The binder covers a β-sheet face of the ribonuclease P protein component from an Anaerolineae bacterium, along with the helices bordering it. This surface mixes exposed nonpolar side chains with many arginines and lysines. The starting design, an 86-residue minibinder, lays its third helix across the sheet and runs its tail along one edge.

Target sequence: MQRARRIASAADFAIVRQQGRAYRDAGLVLLVRANGGDCTRFGFVTSKRLGGAVVRNRLRRLMREAARNSAAEMEPGFDVVAIATKAAVGLGYQEIRESFRSLSRKAGLMVDAS

Starting binder sequence: GLIGLTLDEALAALRELEEEAREGADEEWLEALEKDFRELIAEAKRRGWSEDEVERVEDRWNRVIGMAYATVVLTAPPEDVDEEGN

Predicted structure:
Amino acid sequence: MQRARRIASAADFAIVRQQGRAYRDAGLVLLVRANGGDCTRFGFVTSKRLGGAVVRNRLRRLMREAARNSAAEMEPGFDVVAIATKAAVGLGYQEIRESFRSLSRKAGLMVDAS
Amino acid sequence: GLIGLTLDEALAALRELEEEAREGADEEWLEALEKDFRELIAEAKRRGWSEDEVERVEDRWNRVIGMAYATVVLTAPPEDVDEEGN
Repeated sequence: MQRARRIASAADFAIVRQQGRAYRDAGLVLLVRANGGDCTRFGFVTSKRLGGAVVRNRLRRLMREAARNSAAEMEPGFDVVAIATKAAVGLGYQEIRESFRSLSRKAGLMVDAS
Repeated sequence: GLIGLTLDEALAALRELEEEAREGADEEWLEALEKDFRELIAEAKRRGWSEDEVERVEDRWNRVIGMAYATVVLTAPPEDVDEEGN
């Protein structure tokens, strides 16, 4: 993921919380806000309540990879914050990817492939 | 509580709860609401609500829970949260 595709400031994260919609399954929450621009940007968040630094760094890495893997199939112009839940601890990449994509589809972020 | 509501009343109450979740949810607040939600769904099924009606309420509830979790995490002290660390 390149720097131009990341939510870079605490203020931008706060706007997504204040104005976005939440989509949730067992492993992840996505907050989604239309940003008025021409790119979709991603933020990845973990709470210290999930476990130690290794666990948290791994979860952010898996979420980042799921976003990178999905980005070509996603609508532009959104800020998307992915937040791992406790249920995400111990999930593998495929499970995280499936959750990210399912929630993105519910949020209307996935471009129709047909 | 949510017991005794019509579908439209339940959806309206859940919309209001979503805004309350945005403004200041904590974990105890969420645990209390989950109990109320389970009772609502059980009552809806006893009343014969359709699968579509139950799904609409469950979808709205998932939005409430997601917003509340996001609020808890994103308003925690910065030392308790990791955001896109490099």

All structures and changes in binding come from computational prediction, with no laboratory measurement. Each candidate carries mutations in the binder and is compared with the template, the best design up to that point.

## Candidate 1: I65Q and Y69S

After I65Q and Y69S, predicted affinity is much lower, and no reliable pose emerges. In the template's third helix, I65 rests against target R24, while Y69 lies on target V29, I83, A84 and T85 and hydrogen-bonds to the A84 backbone. Serine is too small to cover that patch, a likely cause, though the two mutations are not separated.

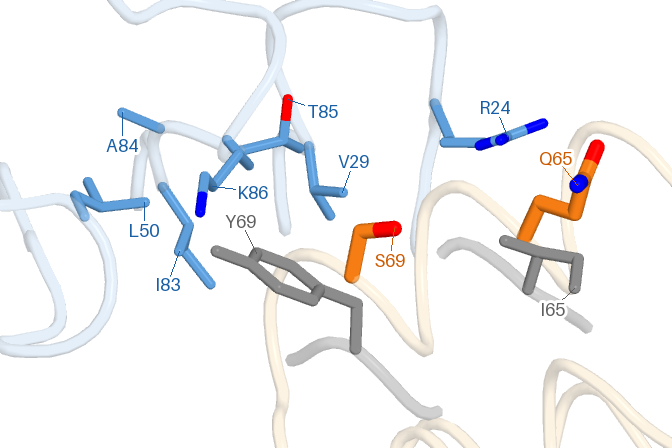
Y69S and I65Q on the earlier pose near target R24, V29 and I83, with old side chains gray, new ones orange and target residues blue. Each close-up shows one of several predicted models, with close polar atoms joined by dashes; the text counts only contacts that most of the models share.

## Candidate 2: N62Q and N86R

Relative to the template, N62Q and N86R make the modelled interaction neither stronger nor weaker. The longer amide at helix position 62 keeps the hydrogen bond to target R24. The terminal residue, which only grazed target R6, now pairs with the backbone of target I7 and touches A8, without evident benefit.

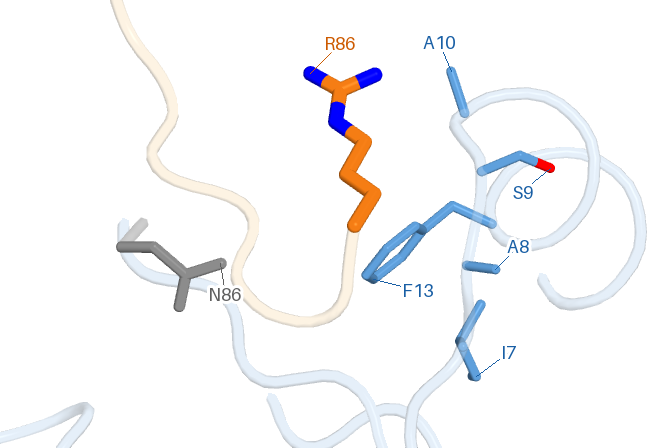
N86R near target I7 and A8, with the old binder overlaid on the new pose.

## Candidate 3: E79D and N86Y

The predicted consequence of E79D and N86Y is no real difference in binding. Loop position 79 bonds to target K48 through its backbone, which a shorter side chain leaves intact. Y86 pairs with the backbone of target F42 and lies against F42, F44, R64 and R68, but extra terminal contacts again bring no advantage.

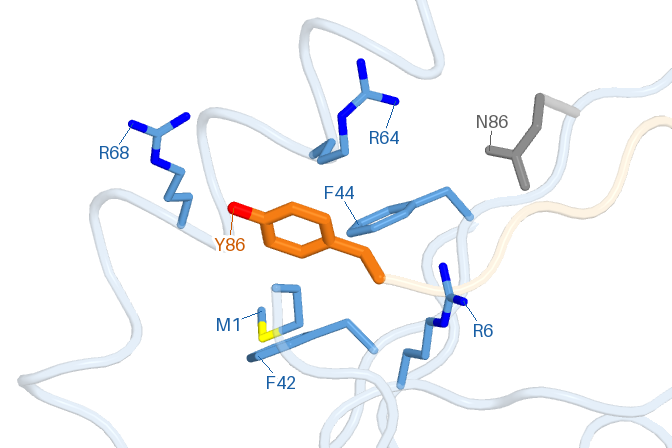
N86Y near target F42, F44, R64 and R68, with the old binder overlaid on the new pose.

## Candidate 4: I65T

Consider I65T: computed affinity is neither raised nor lowered. Isoleucine's packing on target R24 gives way to a backbone hydrogen bond, while binder N62 loses its own bond to that arginine. The changes may offset each other.

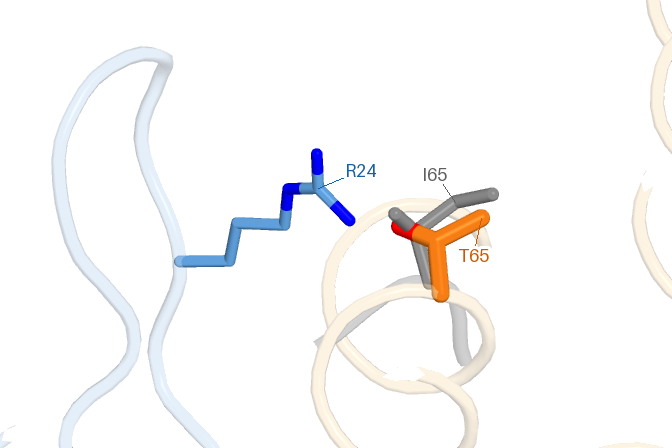
I65T beside target R24.

## Candidate 5: A44I and T75S

After A44I and T75S, predicted affinity is lower. Position 44, in the second helix, has no lasting target contact in either form. At the end of the third helix, serine lacks threonine's methyl group and loses contact with target R17. Backbone bonds from binder E79, D80 and D82 to target K48 and T46 also disappear, suggesting a loosened tail.

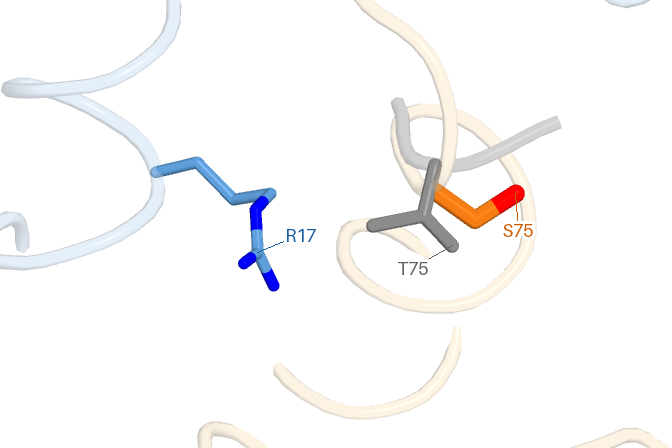
T75S beside target R17.

## Candidate 6: A70D

Relative to the template, A70D makes the predicted interaction far weaker, leaving no dependable pose. A70 sits on the third helix directly against target L31. Aspartate probably forces a larger, charged group into a tight nonpolar space.

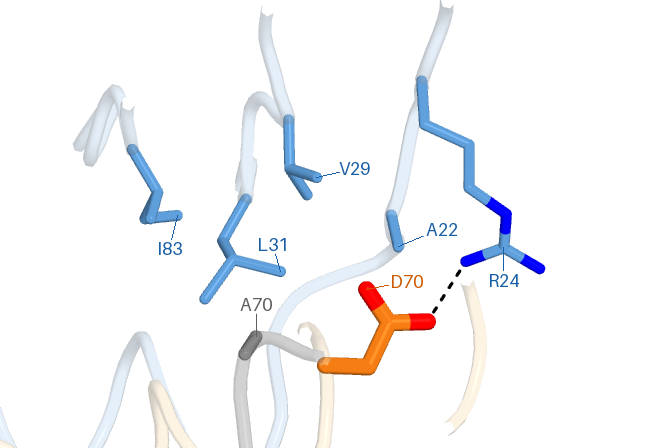
A70D near target V29, L31 and I83.

## Candidate 7: E83L

E83L brings a predicted gain in binding and becomes the template. In the tail's short strand, glutamate lay against target F13 and V45; leucine keeps both and adds A10. A hydrocarbon side chain plausibly suits this nonpolar patch better than a carboxylate. Binder T71 also replaces T75 against target R17, adding a hydrogen bond, while binder L74 loses contact with target I83.

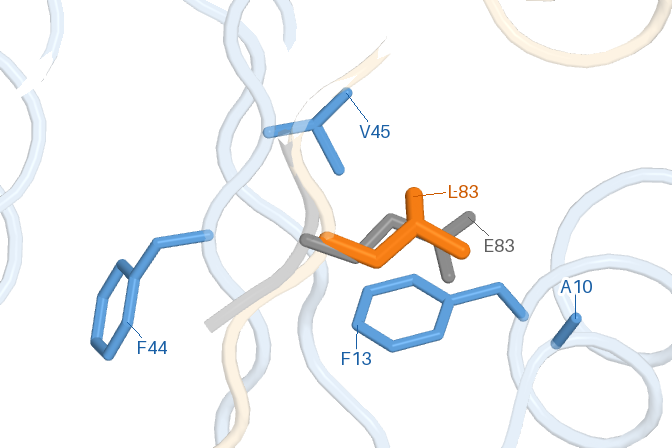
E83L beside target A10, F13 and V45.

## Candidate 8: I65V

Consider I65V: modelled affinity is essentially unchanged. Valine rests on target R24 as isoleucine does, so the extra carbon appears dispensable.

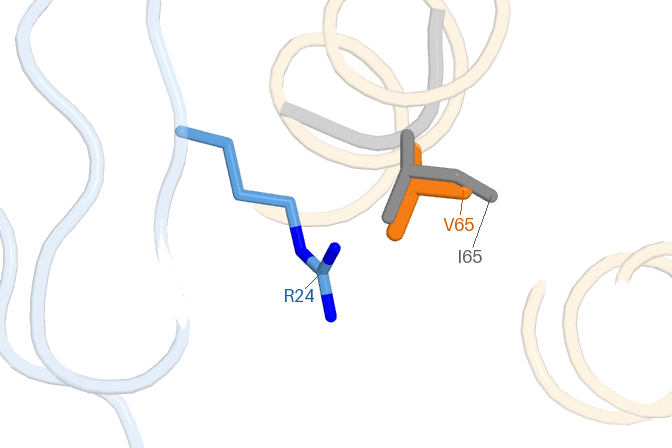
I65V beside target R24.

## Candidate 9: L40H and I65Y

After L40H and I65Y, predicted affinity is higher, and both enter the template. Position 40, in the second helix, makes no sustained target contact before or after. Y65 lies on target R24, as isoleucine did. Aromatic rings can stack favorably with arginine, but the contacts do not reveal which mutation helps.

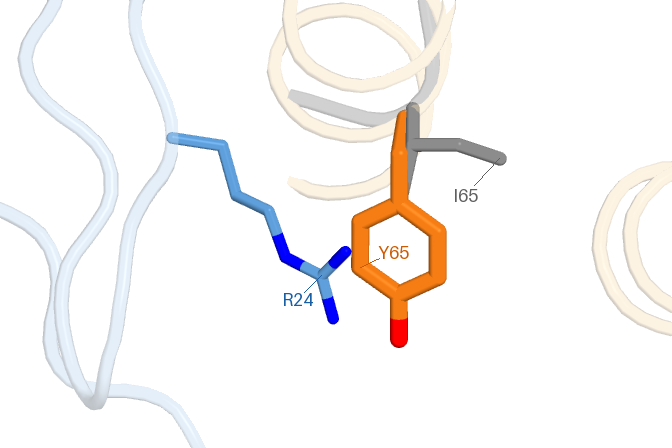
I65Y beside target R24.

## Candidate 10: L74S and D82Y

Relative to the template, L74S and D82Y make the computed interaction much weaker, and the pose shifts. Helix residue L74 lay against target R17 and V45, whereas serine touches F13 instead. Strand residue D82 bonded to target T46 through both backbone and side chain and formed salt bridges with target R56 and R60. Tyrosine retains none of this. Either loss could matter.

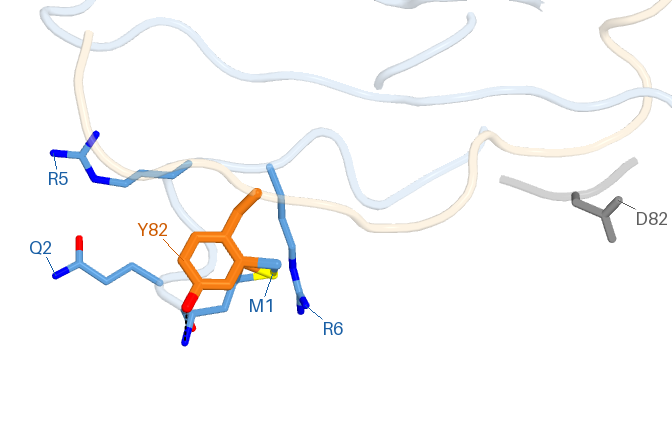
D82Y near target M1, Q2, R5 and R6, with the old binder overlaid on the new pose.

## Candidate 11: A70E and D80Y

With A70E and D80Y comes a large predicted loss in binding, and no credible pose. Loop residue D80 paired with the backbone of target K48, and A70 touched target L31. An acid at position 70 may be explanation enough, given A70D, so the effect of D80Y remains unknown.

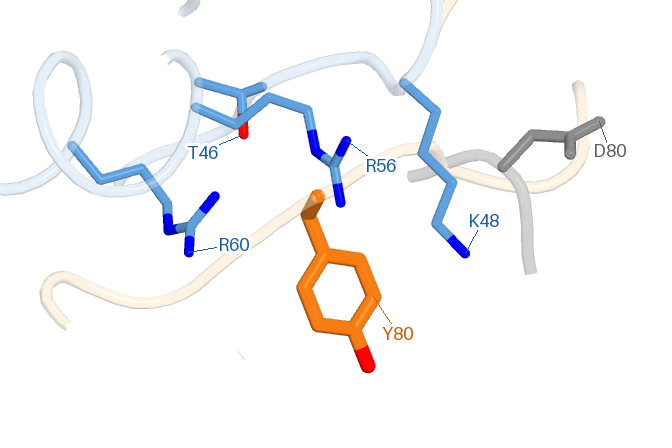
D80Y on the earlier pose near target T46, K48, R56 and R60.

## Candidate 12: R22F and M67K

Consider R22F and M67K: predicted affinity is lowered. From the first helix, R22 hydrogen-bonds to the backbone of target R17, Q18 and G20; phenylalanine cannot donate such bonds and loses contact. In the third helix, lysine only brushes target A22, where methionine packed. Binder T71 also leaves target R17, and a new salt bridge from binder E34 to target R24 evidently does not compensate.

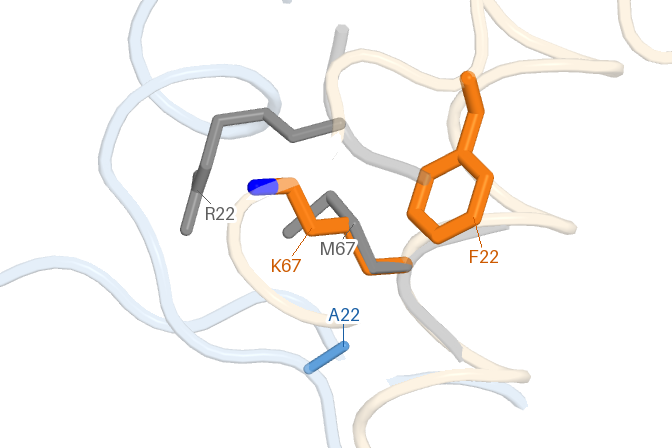
R22F and M67K with target A22, the old binder overlaid on the new pose.

## Candidate 13: R22K and L83F

After R22K and L83F, modelled affinity is lower. Lysine keeps the charge, but its side chain bonds only to the backbone of target G20, where arginine's broad guanidinium group also reached R17 and Q18. F83 retains target F13 and V45 but loses A10. Both may be poorer fits.

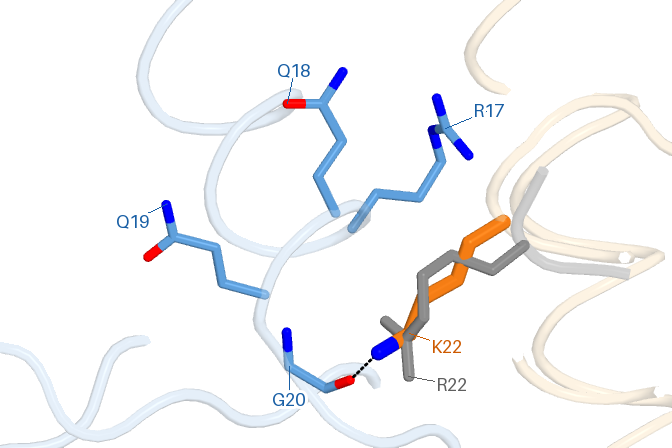
R22K beside target R17, Q18 and G20.

## Candidate 14: D26N

Relative to the template, D26N leaves the predicted interaction about as strong. Neither residue at this loop position steadily touches the target, which may be why removing the charge matters little.

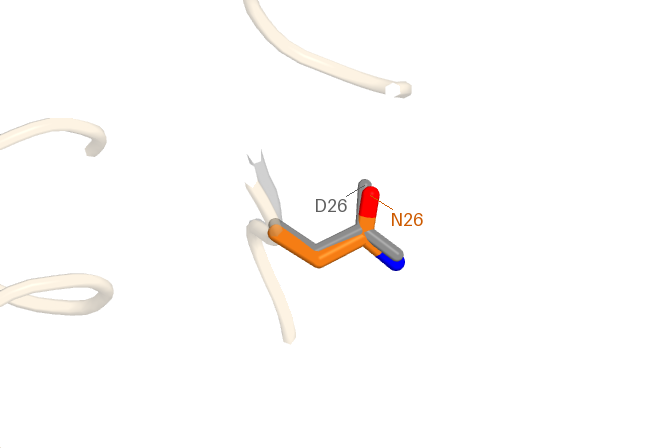
D26N, with no target residue close enough to draw.

## Candidate 15: L74I and D82L

The computed result of L74I and D82L is a large loss in binding. I74 keeps target R17 but loses V45. Leucine at 82 resembles aspartate in shape and still touches target R60, yet the salt bridges and the bonds to target T46 vanish. Binder D80 and E84 also lose their backbone pairing, suggesting that the aspartate helps hold the tail, although L74I may contribute.

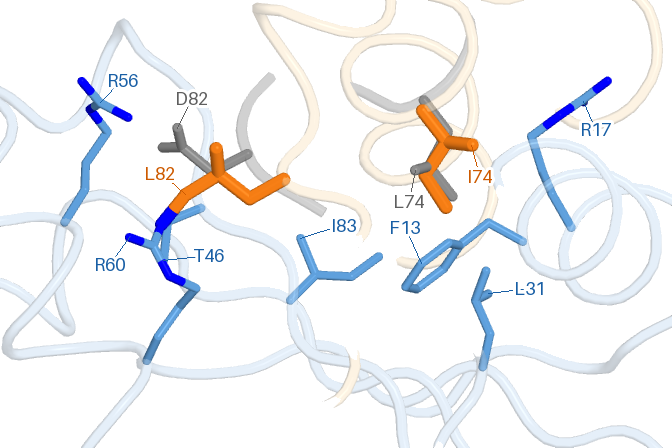
D82L and L74I near target R17, T46, R56 and R60.

## Candidate 16: R22T and Y69L

Consider R22T and Y69L: predicted affinity drops. The short threonine keeps only a bond from its own backbone to target R17. Leucine touches just T85 of tyrosine's target patch and has no hydroxyl to bond with A84. Both positions seem to need reach, though their effects are not separated.

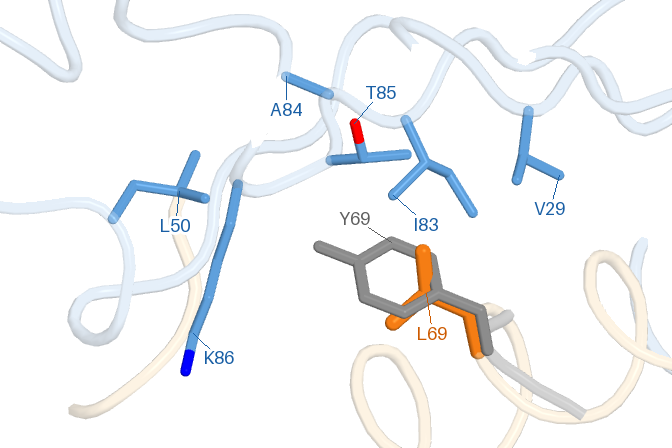
Y69L near target V29, I83, A84 and T85.

## Candidate 17: W29L and Y65T

After W29L and Y65T, predicted affinity is higher, and this candidate becomes the template. Position 29, in the second helix, has no persistent target contact either way. T65 keeps tyrosine's packing on target R24 and adds a backbone hydrogen bond. Binder E34 gains a salt bridge to that arginine as N62 loses its hydrogen bond. Threonine alone made no difference in an earlier template, so the gain may depend on the combination.

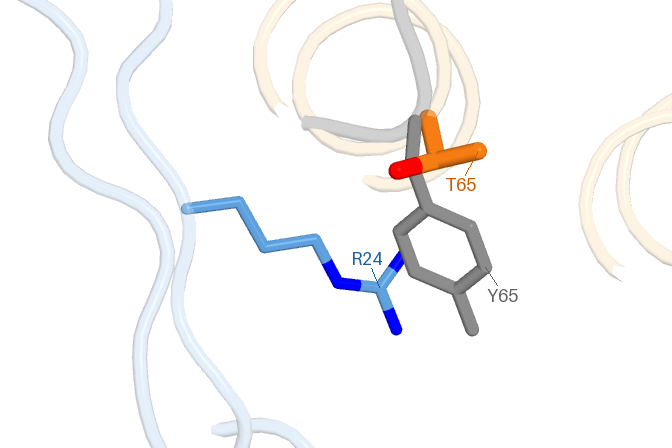
Y65T beside target R24.

## Candidate 18: E79W and E84V

Relative to the template, E79W and E84V make the modelled interaction far weaker. W79 gives up the backbone bond to target K48 and settles on F13 and V45. V84 loses glutamate's salt bridges to target R60 and R64, and its backbone pairs with target F42 instead of F44. Binder D80 and D82 lose their bonds to target K48 and T46, so the tail appears to slip out of register.

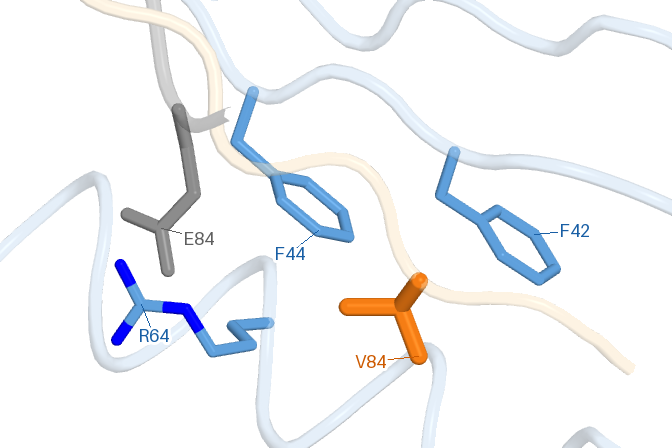
E84V near target F42, F44 and R64, with the old binder overlaid on the new pose.

## The final design

Candidate 17 is the best overall, differing from the start by W29L, L40H, I65T and E83L. Its interface is modelled with confidence, and its predicted binding is far stronger than the starting design's.

Final binder sequence: GLIGLTLDEALAALRELEEEAREGADEELLEALEKDFREHIAEAKRRGWSEDEVERVEDRWNRVTGMAYATVVLTAPPEDVDLEGN

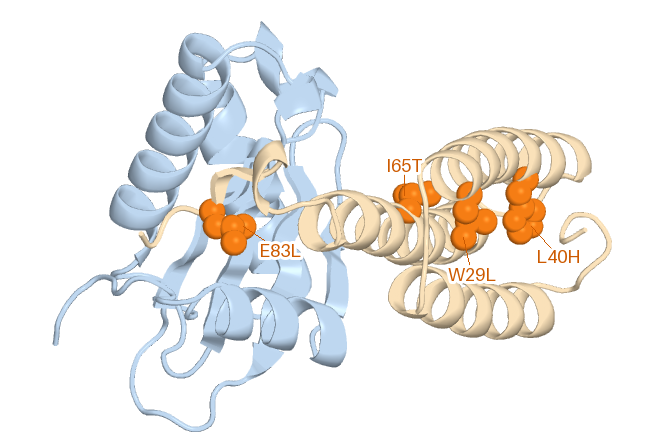
The final complex, with the target pale blue, the binder pale orange and side chains that differ from the start as orange spheres.

## What the target wants

On the third helix, the predictions favor tyrosine at 69 over target V29 and I83 to T85, a small nonpolar residue at 70 against target L31, and leucine at 74 against target R17 and V45. Position 65, beside target R24, accepts isoleucine, valine, tyrosine or threonine. From the first helix, arginine at 22 best reaches the target backbone at R17, Q18 and G20.

In the tail, they favor backbone pairing with target F44, T46 and K48. Acids at 82 and 84 face target R56, R60 and R64, while leucine at 83 covers target A10, F13 and V45.

The predictions argue against an acid at 70, smaller residues at 22 or 69, and changes that remove the tail's salt bridges or shift its register. Added contacts at 86 show no benefit. Only A70D and E83L alter predicted binding as single mutations, so the other preferences are inferred from paired changes and their contacts.